# Side-chain changes in a minibinder against glutaredoxin-2

The target is glutaredoxin-2 from Gammaproteobacteria, a glutathione-dependent redox protein. The site is formed by several helices and loops, and combines a patch of aromatic and aliphatic side chains with a number of lysines. The binder is a helical minibinder of 90 residues.

Target sequence: MKLFIYDHCPFCVKARMIFGLKDLPVRLVTLLSDDEITPTSMIGKKMAPILQKDDGSYLPESMDIVHYVDNLDGKPLLTGKTNPAIAAWLQHTATYVNKLLLPRFANADFEEFATDNARRYFSDKKQAASGDFAVLLADSADLIAQLEEDLATLSPLIQSSEAVNGTLSEDDIHLFPLLRSLSIVAGVALPDNVEAYRNHMAQRVDIPLLFDMEQ

Starting binder sequence: SQDSLAEIASRLKHILEDLEHPDSEWDAYQALQDAIEVIRRYKASGRDGDSEDSRRIAELIREIGEVAERLKTHPDEEEADAALVAISAA

Predicted complex (target, then binder):
């Protein structure tokens, strides 16, 4: 199977995670961020992630990919109950975390930005909606302080370093990609058990953290 | 300092364009997060009224809500639901 991705994209990380959890091989194919032709030819629109199944058919949508792969052998791993507090935490942080992530992603050496046109495509579109990256970066200290307060509220919600709710659930699929993304932000102190969870999950799913590109 | 009503309308228009023509699944959900933040700040400012800009903002919020409703068939339905809650609280 092939998985078409952007390496920076946390929703692509959701789809990558399930292959790691199931110990299934996958070929990762990184798209340039300005490539409209390739995804349109596969699914009729510019979107990622996209799974190419073994029969050559395409499956878009990260959680549809996760459910498909989790159920391939009839032995799903994502059997734990979700905790509404995790969803609420993710929703709250999502109102501001983009301001930390987008300027750092746009400036980092991700494969999807290998050409100047691809990087400008991403940067121009994101700044039009989210604001000037130079201004966002200048405000980082206040957002990092807010994030550290919110991470302190996450700490008591983590039941084990192997699974946020004790048994693997969709909450792990939603939580780890954000925590992985946060490794690009210099100066963020995580509570010890949050950091242990992120490190364990990164090793478990074989997805590298982003410290080499931190800013 | 607070953005002007015209600046708020411009941000919501770009957000709506991103929701209607996203480049990735994450791009669509980022546009929803931007919408939630802009709408919450607008409502908290108490500047909703009967001006031309306020009516334009109200129309954009309604259109964003319609797109967010369509996103509910998406794997990240909870984020679309949160956008709808922020929109209906207006």
């Amino acid at each position: 199977m092939k998985l078409f991705i952007y390496d920076h994209c946390p929703f692509c990380v959701k789809a990558r995670m399930i292959f790691g959890l199931k110990d299934l091989p996958v070929r990762l194919v990184t798209l340039l961020s300005d490539d409209e032709i390739t995804p349109t030819s596969m699914i009729g629109k510019k979107m990622a992630p996209i799974l190419q199944k073994d029969d050559g058919s395409y499956l878009p949508e990260s959680m549809d990919i996760v459910h498909y792969v989790d159920n391939l052998d009839g032995k799903p791993l994502l059997t734990g109950k979700t905790n509404p507090a995790i969803a609420a935490w993710l929703q709250h942080t999502a109102t501001y975390v983009n301001k930390l992530l987008l300027p750092r992603f746009a400036n980092a050496d991700f494969e999807e930005f290998a050409t100047d046109n691809a990087r400008r495509y991403f940067s121009d579109k994101k700044q039009a909606a989210s604001g000037d990256f130079a201004v966002l970066l200048a405000d980082s200290a206040d957002l990092i302080a807010q994030l550290e307060e919110d991470l302190a509220t996450l700490s008591p919600l983590i039941q084990s370093s192997e699974a946020v709710n004790g048994t693997l659930s969709e909450d792990d699929i939603h939580l780890f990609p954000l925590l992985r993304s946060l490794s690009i932000v210099a100066g963020v102190a995580l509570p010890d058990n949050v950091e242990a969870y992120r490190n364990h999950m990164a090793q478990r799913v074989d997805i590298p953290l982003l410290f080499d590109m931190e800013q | 300092s607070q953005d002007s009503l015209a600046e708020i309308a411009s941000r919501l228009k770009h957000i709506l364009e991103d929701l209607e023509h996203p480049d990735s699944e994450w791009d669509a959900y980022q546009a929803l997060q931007d919408a939630i933040e802009v709408i919450r700040r607008y409502k908290a400012s108490g500047r909703d009224g009967d001006s031309e800009d306020s009516r334009r903002i109200a129309e954009l919020i309604r259109e964003i809500g319609e797109v967010a409703e369509r996103l509910k068939t998406h794997p990240d339905e909870e984020e679309a639901d949160a956008a709808l809650v922020a929109i209906s609280a207006a």

Nothing here has been measured in an assay, so all structures and effects on binding are a model's predictions. Each candidate is built from and compared with the parent sequence, meaning the best design up to that point.

## Candidate 1: Q33D and E37K

Together, Q33D and E37K in helix 2 are predicted to diminish binding sharply. In the parent sequence, Q33 hydrogen-bonds to target Q91 and rests against target A94, while E37 only grazes target T95 and K99. The candidate cannot be placed reliably on the target, so there are no new contacts to read. Repulsion between the new lysine and target K99 is plausible, but neither change is tested alone. Both are dropped.

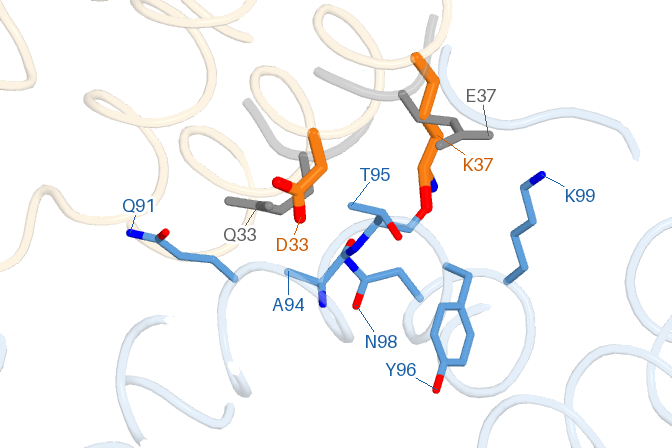
Q33D and E37K near target Q91, A94, T95 and K99, with old side chains in gray, new ones in orange and target residues in blue. The close-ups each come from a single predicted structure, whose polar contacts are dashed; the text counts only contacts that most of the models share.

## Candidate 2: D23Y

Computed binding goes down with D23Y, in the loop before helix 2. The aspartate forms salt bridges with target K46 and K125 and a hydrogen bond with target Y121. Tyrosine lies against those residues and target F122, and gains a backbone hydrogen bond to target Y6, but it loses the aspartate's polar interactions. A new salt bridge from binder D18 to target K125 apparently does not compensate, so D23 stays.

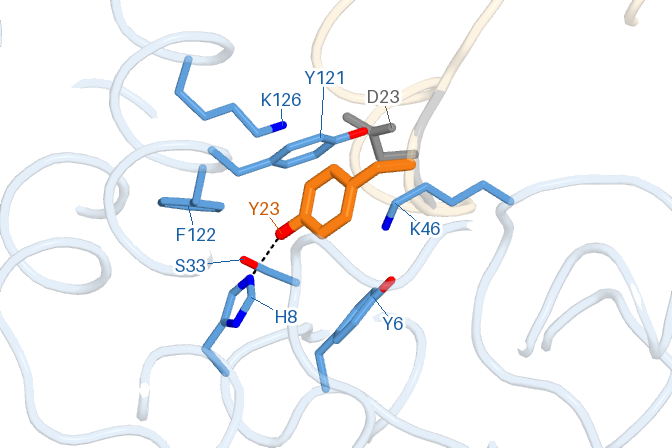
D23Y with target Y6, K46, Y121 and F122.

## Candidate 3: D23W

D23W also makes the modelled interaction weaker. Tryptophan still touches target K46, Y121 and K125, but without the salt bridges or the hydrogen bond. Both aromatic replacements lose the same interactions, which suggests that negative charge is worth more than added surface between these lysines. The parent sequence is retained.

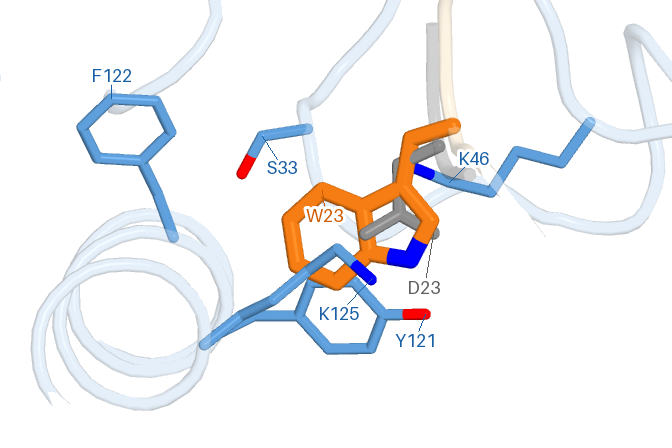
D23W among target K46, Y121, F122 and K125.

## Candidate 4: A82N

With A82N in helix 4, computed binding stays about level. Alanine sits against target Q91, whereas asparagine only brushes it and finds no hydrogen bond to the target. This contact probably contributes little, and the change is not kept.

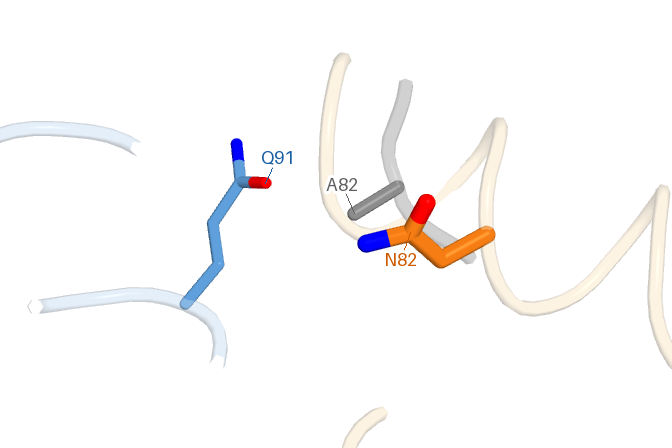
A82N beside target Q91.

## Candidate 5: Y29F

Y29F in helix 2 is predicted to boost binding greatly. Tyrosine leans on target F11, and phenylalanine keeps that contact while also reaching target A94. Elsewhere, binder I15 meets target A129, binder S24 meets target A48, and binder D18 pairs with target K125. Burying a hydroxyl without a partner is costly, so removing it likely lets the ring settle better on this nonpolar surface. Y29F enters the parent sequence.

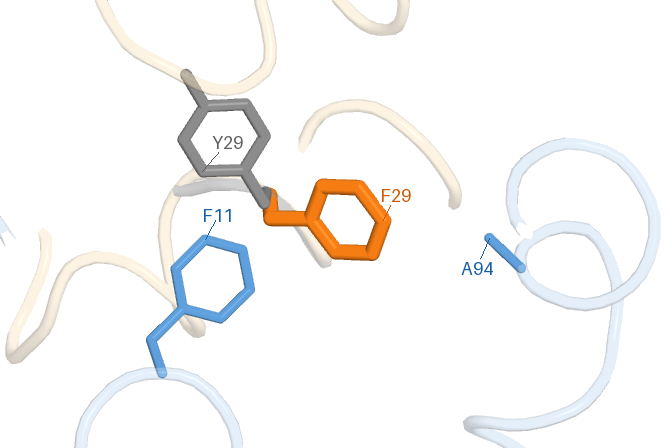
Y29F with target F11 and A94.

## Candidate 6: E25G

The modelled interaction is essentially unchanged by E25G, at the start of helix 2. Glutamate contacts target F11, hydrogen-bonds to target S62 and makes a backbone hydrogen bond with target A48, but it also sits close to the negative target E61. Glycine merely skims target F11, M47 and A48, and binder S24 and W26 lose some contacts. Relief of charge repulsion may offset these losses. The change is not adopted.

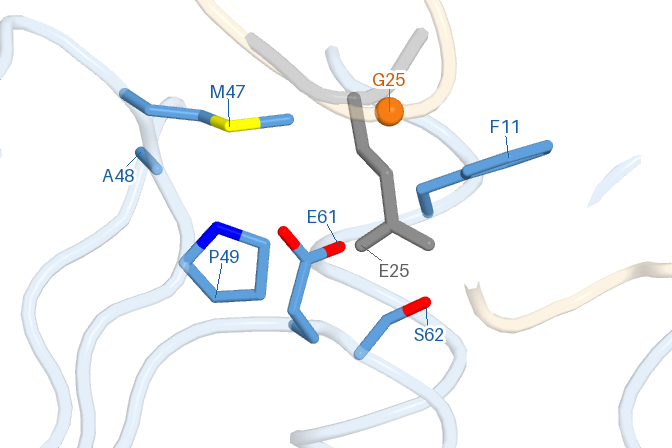
E25G near target F11, A48, E61 and S62.

## Candidate 7: Q30V

Q30V in helix 2 is computed to be favorable. Both side chains lie against target N98, but with valine present, binder W26 also reaches target L101, while binder D18 loses its salt bridge to target K125. The compact, nonpolar valine may help the nearby tryptophan seat itself, although the contacts at position 30 alone do not explain the gain. Q30V is carried forward with Y29F.

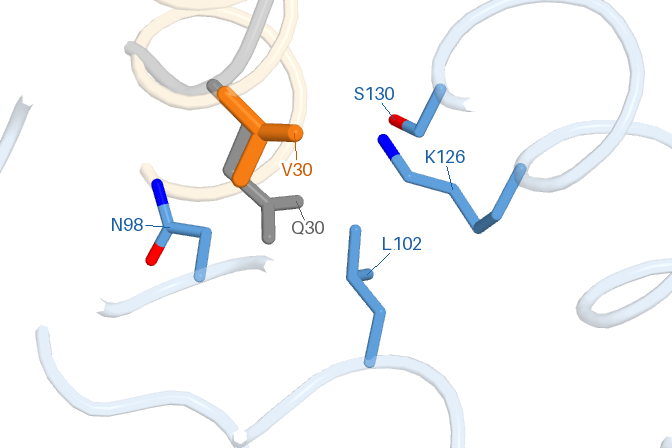
Q30V with target N98, L102, K126 and S130.

## Candidate 8: H14F

H14F in helix 1 is predicted to leave binding much as it is. Either ring rests on target A128 and A129, so this spot seems indifferent to the ring's polarity. The parent sequence keeps H14.

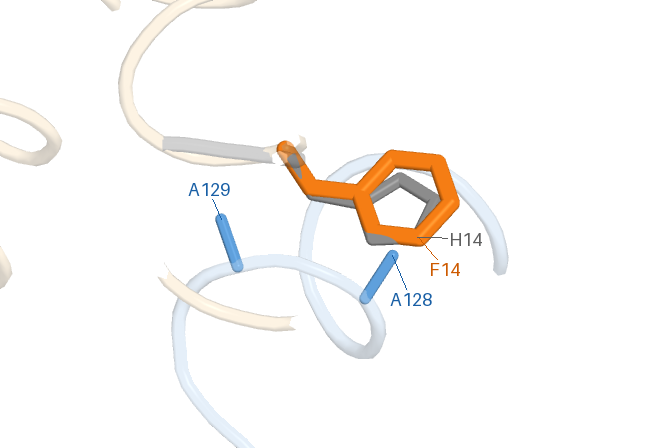
H14F beside target A128 and A129.

## Candidate 9: W26A

Computed binding goes down steeply with W26A in helix 2. Tryptophan nestles among target H8, P10, F11, L101, L102 and F105, and of these alanine reaches only F11. The salt bridge from binder D27 to target K125 disappears too. A methyl group presumably leaves this largely hydrophobic pocket unfilled, which points to W26 as an anchor. The change is discarded.

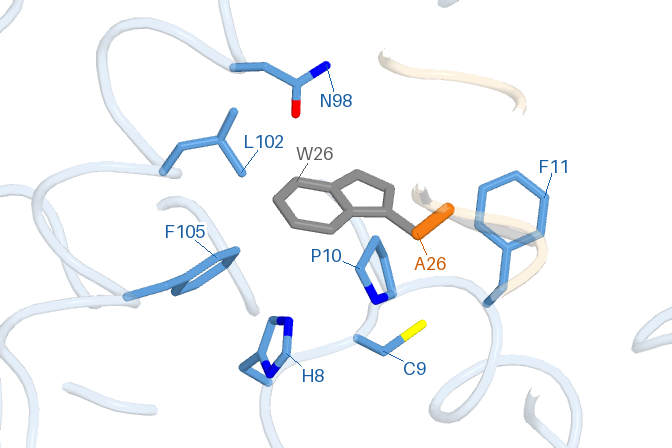
W26A among target H8, P10, F11, L102 and F105.

## Candidate 10: Q33M and E37Y

The pair Q33M and E37Y is computed to be roughly neutral. Methionine touches target A94 as glutamine does, and tyrosine replaces the salt bridge that E37 now makes to target K99 with simple contact. Binder W26 loses touch with target L101. These positions seem to tolerate long or bulky uncharged residues, though opposing effects could be cancelling. Neither change is kept.

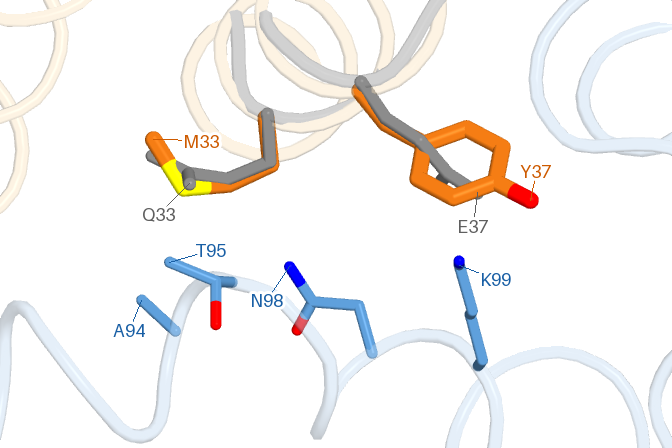
Q33M and E37Y with target A94, T95, N98 and K99.

## Candidate 11: H21I and D34A

The modelled interaction gets much weaker when H21I and D34A are combined. Loop position 21 keeps its backbone hydrogen bond to target K125. In helix 2, D34 hydrogen-bonds to target S130, which alanine hardly reaches. Binder H14, W26 and D27 also lose interactions with target A129, L101 and K125, respectively, despite some gains elsewhere. The missing serine hydrogen bond is a reasonable suspect, but the effects of the two changes cannot be separated. Both are rejected.

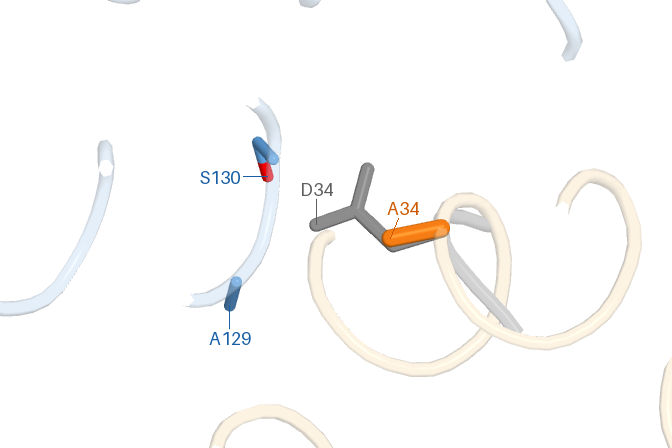
D34A beside target A129 and S130.

## Candidate 12: E25G

E25G, now in a parent sequence containing V30, again leaves computed binding about the same. Glycine gives up the hydrogen bonds to target A48 and S62 and removes the like charge near target E61. The same trade-off probably applies, and the parent sequence is unaltered.

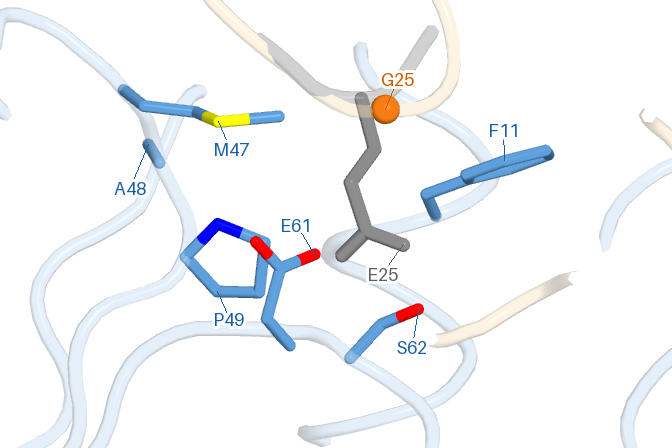
E25G with target F11, M47, A48, E61 and S62.

## Candidate 13: F29M

F29M makes no appreciable difference to predicted binding. Methionine keeps the contact with target F11 but not the one with target A94. Since it matches phenylalanine, which outperforms tyrosine, a nonpolar side chain may matter more here than a ring or the A94 contact. F29 remains.

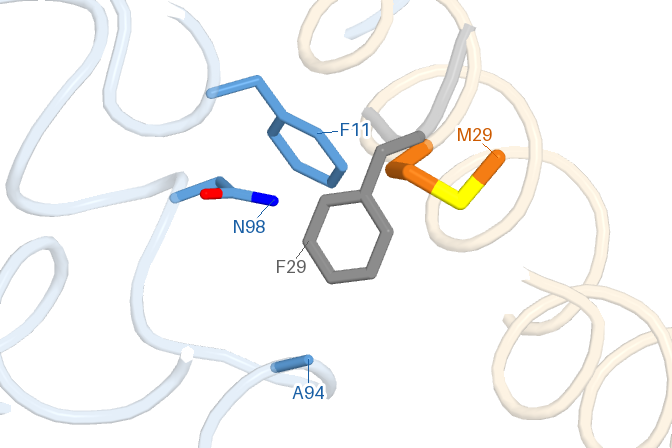
F29M near target F11, A94 and N98.

## Candidate 14: E25G and E79I

Computed binding goes up markedly with E25G plus E79I. In helix 4, E79 has no lasting contact with the target, whereas isoleucine lies against target F11. Glycine again removes the charge beside target E61, at the cost of hydrogen bonds. Binder D18 and P75 gain contacts with target K125 and D64, respectively, although binder H21 and S24 lose theirs and binder E77 approaches the like-charged target D171.

E25G alone is neutral in this same parent sequence, so the gain likely comes from E79I adding hydrophobic cover over target F11. Whether isoleucine needs the room left by glycine is untested. Both changes are carried forward.

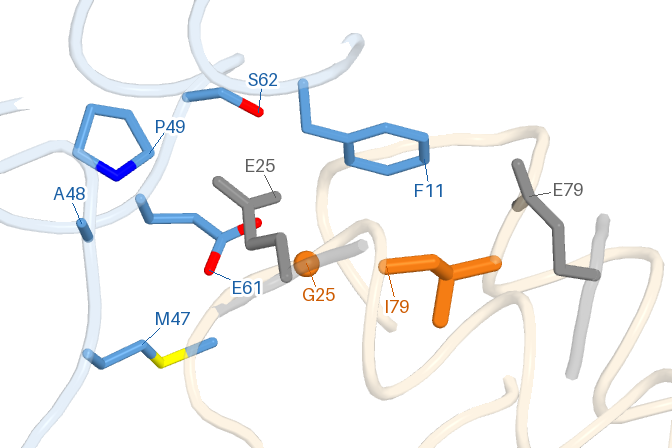
E25G and E79I with target F11, M47, A48, E61 and S62.

## Candidate 15: D27E

The modelled interaction holds steady with D27E in helix 2. Aspartate forms salt bridges with target K125 and K126, while the longer glutamate keeps the first and simply touches K126. Hydrogen bonds appear between binder H21 and target K125 and between binder D81 and target Q91. Either acid seems to suit these lysines, and D27 stays.

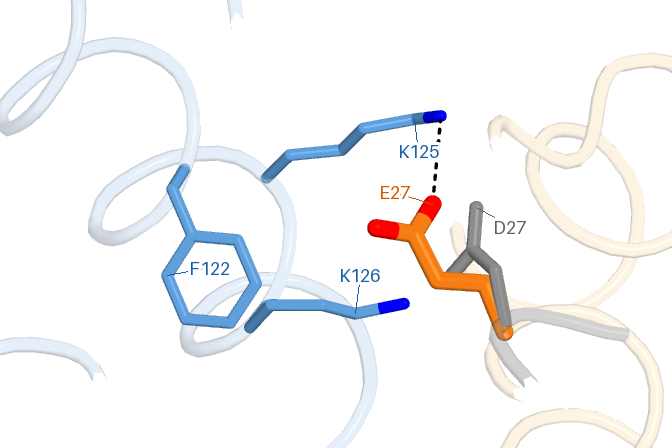
D27E near target F122, K125 and K126.

## The resulting design and what the target wants

The best design overall is candidate 14, which carries E25G, Y29F, Q30V and E79I. Its interface is modelled with confidence, and its predicted binding is far stronger than that of the starting sequence.

Final binder sequence: SQDSLAEIASRLKHILEDLEHPDSGWDAFVALQDAIEVIRRYKASGRDGDSEDSRRIAELIREIGEVAERLKTHPDEEIADAALVAISAA

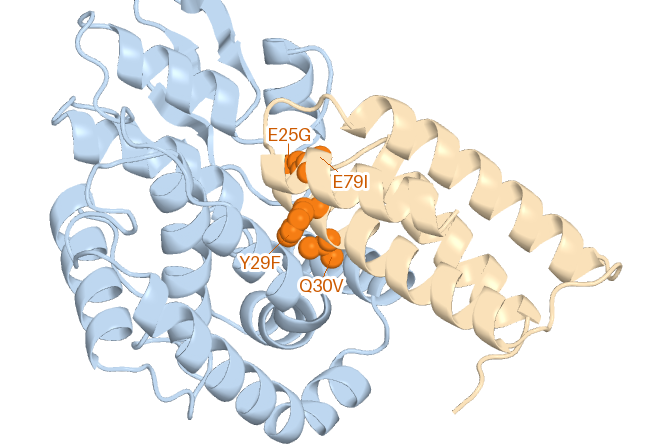
The whole final complex, with the target in pale blue, the binder in pale orange and side chains that differ from the start as orange spheres.

The predictions favor a hydrophobic center built around target F11. On the binder, that means tryptophan at 26 to fill the pocket, phenylalanine or methionine at 29, valine at 30, and isoleucine at 79 alongside glycine at 25.

Around that center, they favor acidic residues facing the target's lysines: aspartate at binder position 23 and either acid at 27. Binder D34, which hydrogen-bonds to target S130, is worth retaining along with binder H21, though the evidence covers only their joint replacement. Binder positions 14 and 82 look tolerant of the changes tried.

The predictions argue against shrinking W26 to alanine, putting an aromatic residue at 23, leaving a tyrosine hydroxyl at 29, or combining aspartate at 33 with lysine at 37.